A nanobody against a DUF3168 domain-containing protein

The nanobody covered a largely nonpolar surface of its target, a DUF3168 domain-containing protein from Pseudomonadota. The site comprised one face of a helix, the neighbouring loops and a small part of a strand. All structures and outcomes here were predicted computationally, and none was tested by experiment.

Target sequence: MSYAAAAALQMAVFRRLSTAPALAGVAVHDALPPSPPGLFVLIGPEEVRDASDQSGEGADHRLVISVISDAEGFLAAKTVSVAISDLLAGPMPTLSRGRLVRLSFDRAVARRIGEGAVRRIDLTFRARIEL

Starting nanobody: EVQLVESGGGVVQPGGSLRLSCAASGSIFGVRFSAWYRQAPGKQRELVALILAGGASGSADSVKGRFTISRVNAKDTVYLQMNSLRPEDTALYYCYMRIGRGGGDYEYWGQGTLVTVSS

Predicted complex (target, then binder):
């Protein structure tokens, strides 16, 4: 059951980012908040694809982590994005289900939203999880 | 209530260095980030450097490698080290702090300190 590890990955990433000293003062959410935007991180969405092989059951995951900022320009969002990338390049988190064997940065896409008032950077990470 | 007071501005020759300071009075509990902005005559204010409450920091591309933001936790003081100054760095430099409280964000601005780079 490859999808069963999706909740574990999001939870592990949430714990890593929300407790990291480097991101102190930056809220981490797994759902879009009702409050006006400030500077925060949104975890999700996630795609899961079964990728079992000779070693056993496994899946490839793509997790998007978004940085949303209402500060002028992209510097605030970029600064947070770099911190996220650094934190996720460190030791792999322990999952509640499955074993995370690879977690790597895939791409970043920056865009202006809210008629240019808000900056958004979407970071895509790829993970290999084996059961 | 937070008040920000900048200091360290002045006149310097091209290639020189300055260190700007920003002292905060009042409670900074809930700080999300501190920053330096600048405004040159006839131009819009621009973000120059930013430091998160947790210490991660960055500088705008126009000053990357030359300007460094830092912070001293005990005094709630934010610094901008400016090296290899150029005439185009001439501007009024503002300290900025964003604080999250009660589900909203508050912005605080200093009055600015003038930096002039000329021979």
């Amino acid at each position: 059951m490859s999808y069963a590890a999706a909740a574990a990955l999001q939870m592990a990433v949430f714990r890593r980012l929300s407790t990291a000293p480097a991101l102190a003062g930056v809220a981490v959410h797994d759902a879009l908040p009702p409050s006006p935007p400030g500077l925060f991180v949104l975890i999700g969405p996630e795609e899961v694809r079964d990728a079992s092989d000779q070693s056993g059951e496994g899946a490839d995951h793509r997790l998007v982590i978004s940085v949303i900022s209402d500060a002028e320009g992209f510097l605030a969002a970029k600064t947070v994005s770099v911190a996220i990338s650094d934190l996720l390049a460190g030791p792999m988190p322990t999952l509640s289900r499955g074993r995370l064997v690879r977690l790597s940065f895939d791409r970043a896409v920056a865009r202006r939203i809210g008629e240019g008032a808000v900056r958004r950077i979407d970071l895509t990470f790829r993970a290999r999880i084996e059961l | 209530e937070v008040q920000l007071v900048e200091s360290g501005g002045g006149v310097v020759q091209p290639g020189g260095s300055l260190r700007l300071s920003c002292a905060a009075s009042g409670s900074i509990f809930g700080v999300r980030f501190s920053a330096w902005y600048r405004q040159a005559p006839g131009k819009q204010r621009e973000l120059v450097a930013l430091i998160l409450a947790g210490g991660a920091s960055g500088s705008a591309d126009s000053v990357k490698g030359r300007f460094t933001i830092s912070r001293v936790n005990a005094k709630d003081t934010v610094y901008l080290q400016m090296n290899s100054l150029r005439p185009e760095d001439t501007a009024l430099y503002y300290c900025y702090m964003r604080i999250g409280r009660g589900g909203g964000d508050y912005e605080y601005w200093g009055q600015g300190t003038l930096v002039t780079v000329s021979s």

Numbering ran sequentially along each chain, without an antibody scheme. At the start, the binder's framework residue Leu47 and CDR2 residues Leu50 and Leu52 lay along the target helix. In CDR1, Arg32 hydrogen-bonded to the backbone of target Gly25, and Phe33 rested against target Leu39. In CDR3, Arg98 formed a salt bridge with target Asp70.

The first candidate changed alanine 56 to leucine in CDR2 and was a poorer predicted binder. The alanine had grazed target Ala22, Thr79 and Ala83, whereas the mutant could not be placed reliably on the target. Leucine's branched shape may have fitted this spot badly.

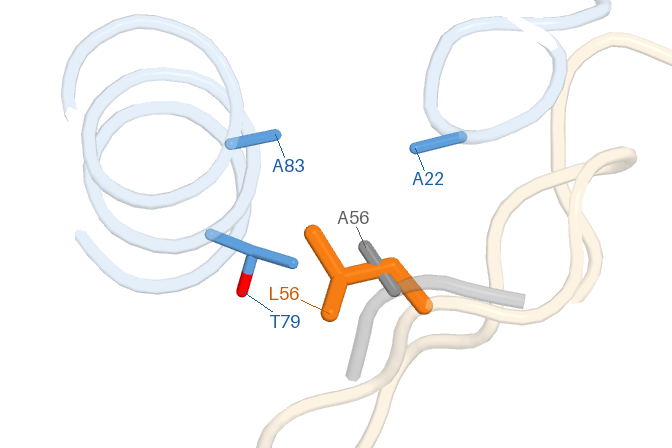
Alanine 56 to leucine beside target Ala22, Thr79 and Ala83, with the old side chain gray, the new one orange and the target's residues blue. The close-ups each come from a single predicted structure, whose polar contacts are dashed; the discussion ignores those that don't recur across predictions.

Mutating serine 57 to glutamate in CDR2 left predicted binding essentially unchanged. Both side chains only brushed target Thr79, so the added charge apparently found no partner. The starting design remained the running best.

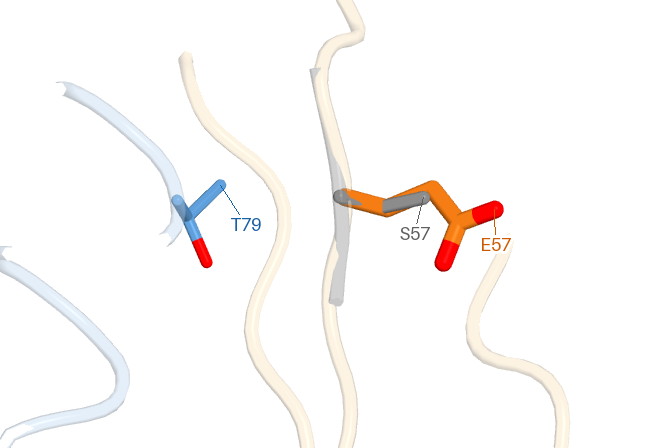
Serine 57 to glutamate beside target Thr79.

The next candidate combined arginine 32 to glutamine, glycine 54 to aspartate and glycine 58 to aspartate, with a large predicted loss. Arg32 had bonded to the target backbone, while the two CDR2 glycines had skimmed the target's Pro21 loop and helix, respectively. No dependable binding arrangement remained. Carboxylates may have been costly beside these nonpolar surfaces, though no single mutation could be blamed.

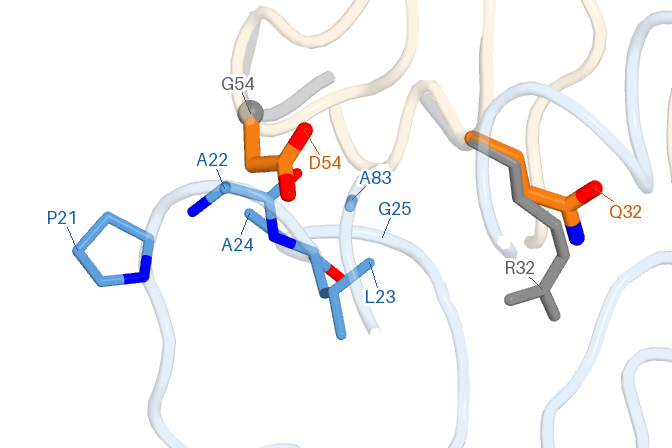
Arginine 32 to glutamine and glycine 54 to aspartate, overlaid on the earlier pose near target Pro21 through Gly25 and Ala83.

Together, arginine 32 to glycine, leucine 50 to asparagine and serine 57 to proline had a strongly negative predicted effect. Leu50 had sat against target Leu75, Ala76 and Thr79, and the mutant's placement was uncertain. A polar amide on that patch, the removal of the arginine and a backbone constrained by proline were all plausible causes.

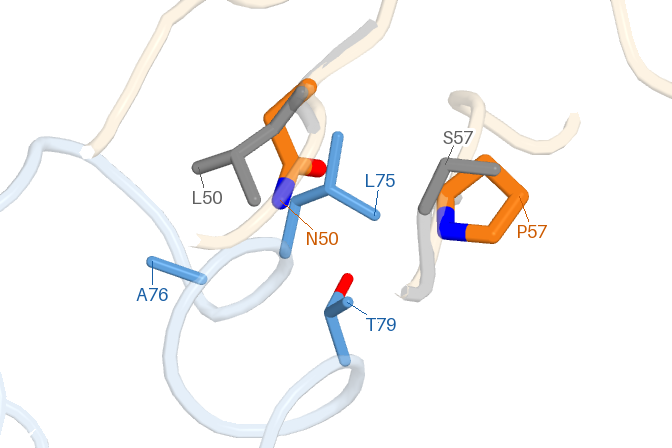
Leucine 50 to asparagine and serine 57 to proline, overlaid on the earlier pose near target Leu75, Ala76 and Thr79.

Changing leucine 50 to isoleucine gave a better predicted binder, which became the running best. Isoleucine met the same target residues, Leu75, Ala76 and Thr79, while binder Leu52 lost its contact with target Val26. The contacts did not explain the gain, though a nonpolar side chain branching nearer the backbone may have fitted the helix more snugly.

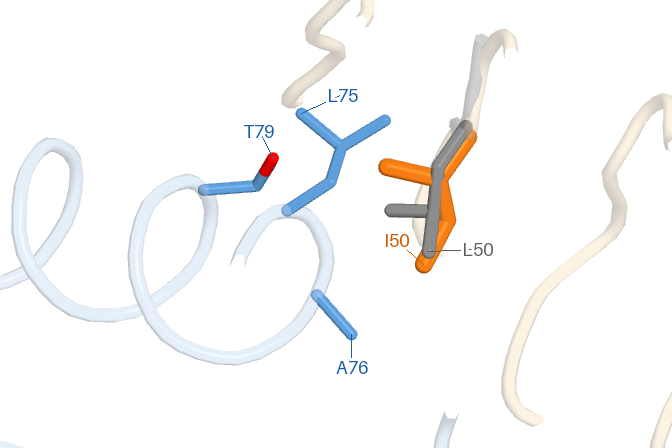
Leucine 50 to isoleucine beside target Leu75, Ala76 and Thr79.

On this background, arginine 98 to aspartate brought a large predicted loss. The arginine had paired with target Asp70, and without it no reliable complex emerged. Reversing the charge probably turned an attraction into a repulsion.

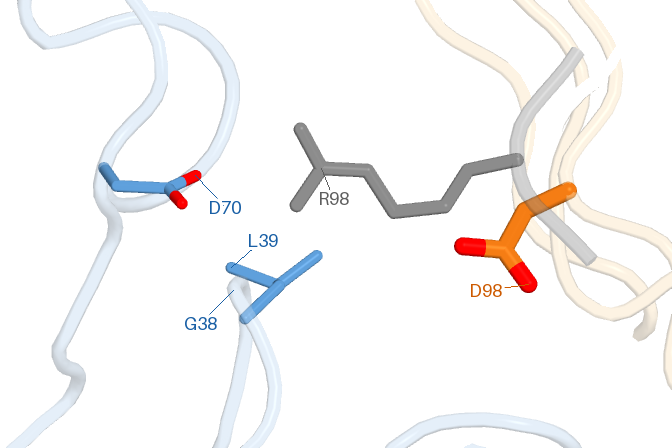
Arginine 98 to aspartate near target Gly38, Leu39 and Asp70.

The candidate carrying glycine 54 to tryptophan was a far poorer predicted binder. Glycine had made glancing contact with target Pro21, Ala22 and Ala24, while the mutant had no well-defined position. The rigid indole was perhaps too bulky for the space beside this loop.

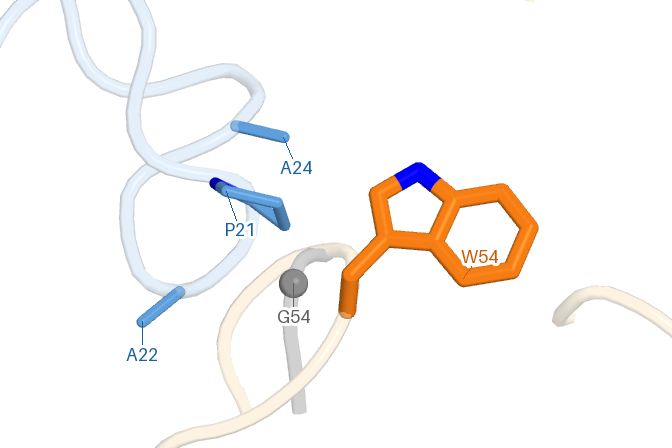
Glycine 54 to tryptophan near target Pro21, Ala22 and Ala24.

For serine 57 to glutamine, serine 59 to valine and aspartate 105 to methionine, the combined predicted effect was strongly negative. The CDR2 serines had lightly touched target Thr79 and Leu75, and Asp105 in CDR3 had hydrogen-bonded to the backbone of target Gly38. The mutant could not be positioned with confidence. Methionine was unlikely to preserve that bond, but its share of the loss was not isolated.

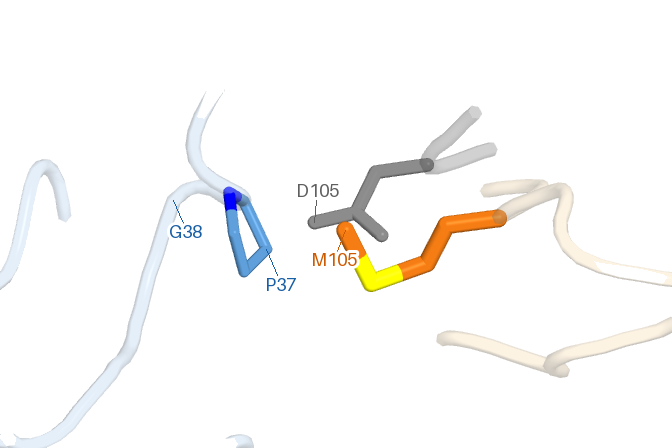
Aspartate 105 to methionine, overlaid on the earlier pose near target Pro37 and Gly38.

Another candidate joined leucine 52 to tyrosine with serine 57 to arginine and serine 59 to arginine, and was a much poorer predicted binder. Leu52 had nestled against target Thr79 and Val80; afterwards the binding mode was unresolved. The larger ring may have crowded the helix, or two added positive charges may have suited its nonpolar face poorly.

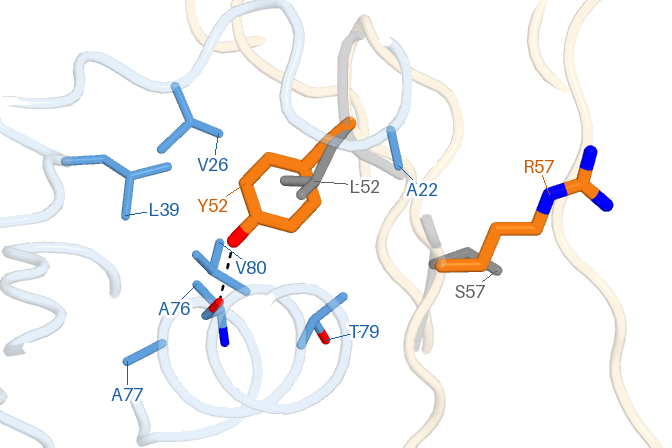
Leucine 52 to tyrosine and serine 57 to arginine near target Val26, Leu39, Thr79 and Val80.

Mutating aspartate 105 to proline caused a large predicted loss. The design with the hydrogen bond to target Gly38 gave way to one with no trustworthy placement. Proline both removed the carboxylate and restricted the CDR3 backbone, and either could have mattered.

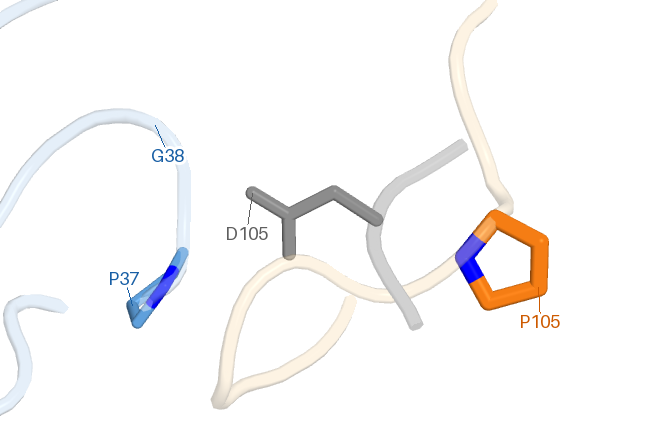
Aspartate 105 to proline, overlaid on the earlier pose near target Pro37 and Gly38.

With glycine 54 to leucine, the predicted effect was positive, and the mutation joined Ile50 in the running best. Leucine settled against target Pro21 and Ala22, which glycine had only skimmed. Binder Arg98 also gained contact with target Gly25 and a hydrogen bond to its backbone. Smaller and more flexible than tryptophan, leucine seemed able to cover the nonpolar loop without crowding it.

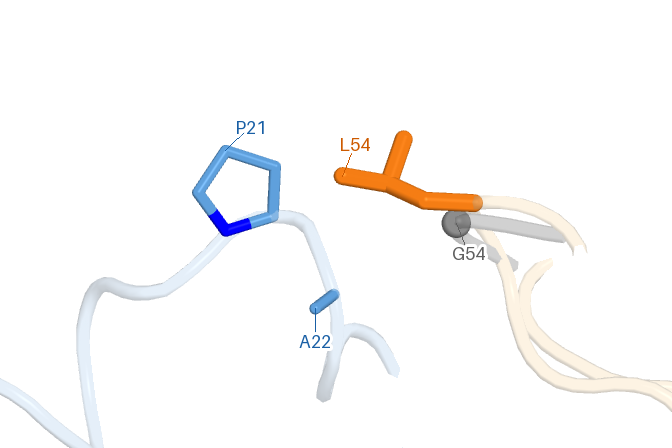
Glycine 54 to leucine beside target Pro21 and Ala22, with the old binder overlaid on the new pose.

Next, phenylalanine 29 to serine, alanine 56 to tyrosine and aspartate 105 to glutamate produced a predicted gain, and all three were carried forward. Where alanine had just reached target Thr79, tyrosine lay across target Ala22, Val82, Ala83 and Asp86 and hydrogen-bonded to Asp86, a bond that leucine's side chain could not have offered. Binder position 29, in CDR1, had no lasting target contact before or after. Asp105 had by then come to rest on target Gly25, which glutamate only grazed. Tyrosine was the likeliest contributor, although it was not introduced alone.

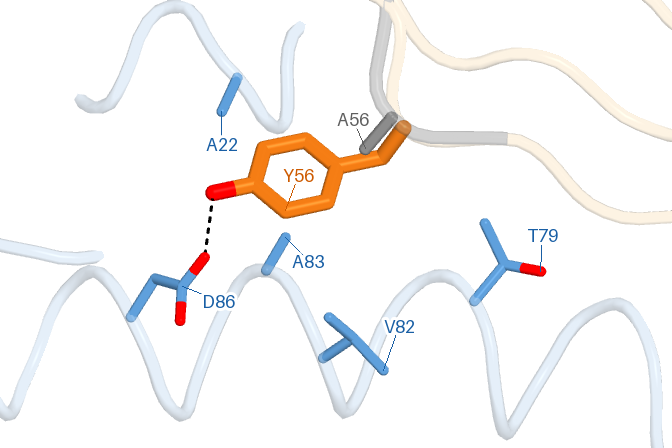
Alanine 56 to tyrosine near target Ala22, Thr79, Val82, Ala83 and Asp86.

Combining valine 31 to serine, alanine 53 to glutamate and serine 57 to glycine made a far poorer predicted binder. Ser31 in CDR1 picked up a faint contact with target Ala24, Glu53 in CDR2 pressed on target Pro21 more closely than alanine had, and position 57 still brushed target Thr79. However, the nanobody shifted: its Arg32 left target Ala24 and Gly25, and its Leu54 left target Pro21. Glutamate may have displaced the leucine, but the three effects could not be separated.

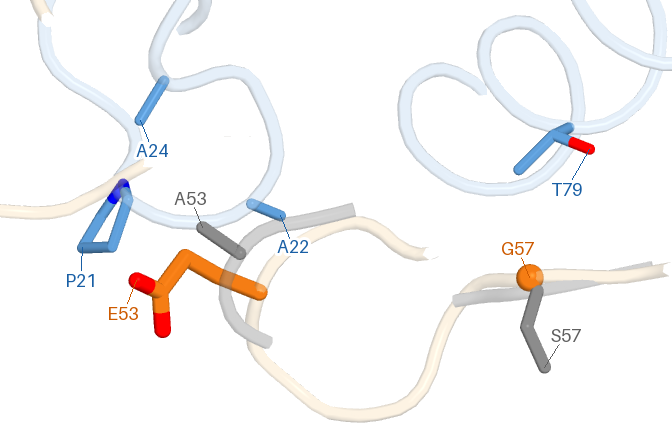
Alanine 53 to glutamate and serine 57 to glycine near target Pro21, Ala22, Ala24 and Thr79.

Changing phenylalanine 33 to asparagine had a strongly negative predicted effect. The ring had covered target Gly25, Val26 and Leu39, whereas asparagine scarcely reached target Ala24, Gly25 and Val26. The small polar amide presumably left a hydrophobic patch poorly filled.

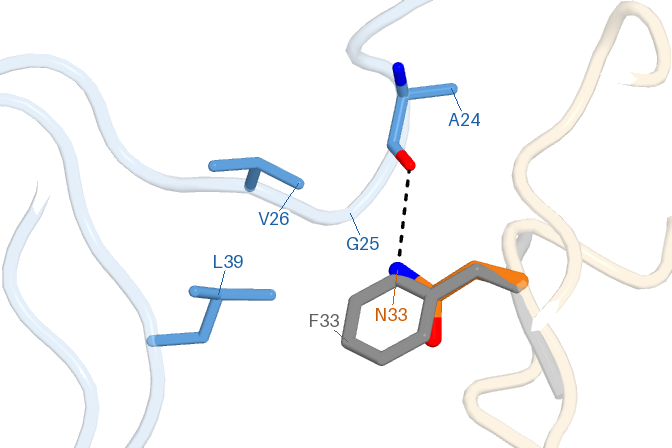
Phenylalanine 33 to asparagine near target Ala24, Gly25, Val26 and Leu39.

The mutation of tyrosine 56 to phenylalanine led to a large predicted loss. The ring still lay against target Ala22, Val82, Ala83 and Asp86, but the hydrogen bond to Asp86 was gone. Because only a hydroxyl had been removed, the comparison suggested that this bond supplied much of tyrosine's value.

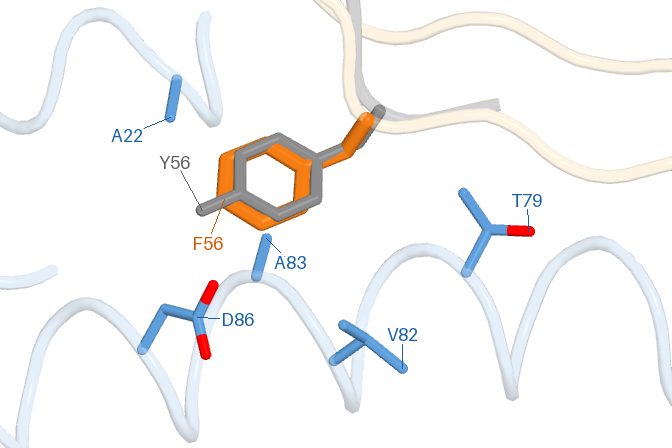
Tyrosine 56 to phenylalanine near target Ala22, Thr79, Val82, Ala83 and Asp86.

The best design overall carried phenylalanine 29 to serine, leucine 50 to isoleucine, glycine 54 to leucine, alanine 56 to tyrosine and aspartate 105 to glutamate. It was a far better predicted binder than the starting nanobody, with a confidently modelled interface.

Final nanobody: EVQLVESGGGVVQPGGSLRLSCAASGSISGVRFSAWYRQAPGKQRELVAIILALGYSGSADSVKGRFTISRVNAKDTVYLQMNSLRPEDTALYYCYMRIGRGGGEYEYWGQGTLVTVSS

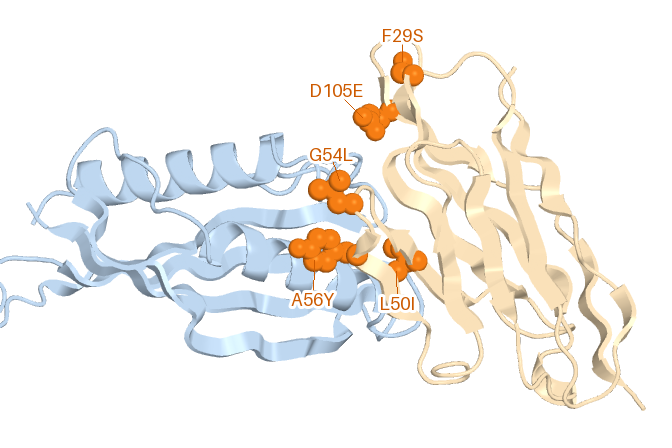
The whole final complex, with the target pale blue, the binder pale orange and side chains that differ from the start as orange spheres.

For this target, the predictions favored closely fitted nonpolar side chains with a well-placed hydrogen bond. The binder's aliphatic Leu47, Ile50 and Leu52 covered the target helix between Leu75 and Val80. Binder position 54 did best with a medium-sized hydrophobic residue against target Pro21 and Ala22, position 33 with an aromatic ring over target Val26 and Leu39, and position 56 with a tyrosine whose hydroxyl reached target Asp86. Binder Arg32 and Arg98 both finished against target Gly25, the latter without its initial salt bridge. The predictions disfavored asparagine at binder position 33, tryptophan at 54, leucine or phenylalanine at 56, aspartate at 98 and proline at 105, as well as the combined mutations that added charge to CDR2.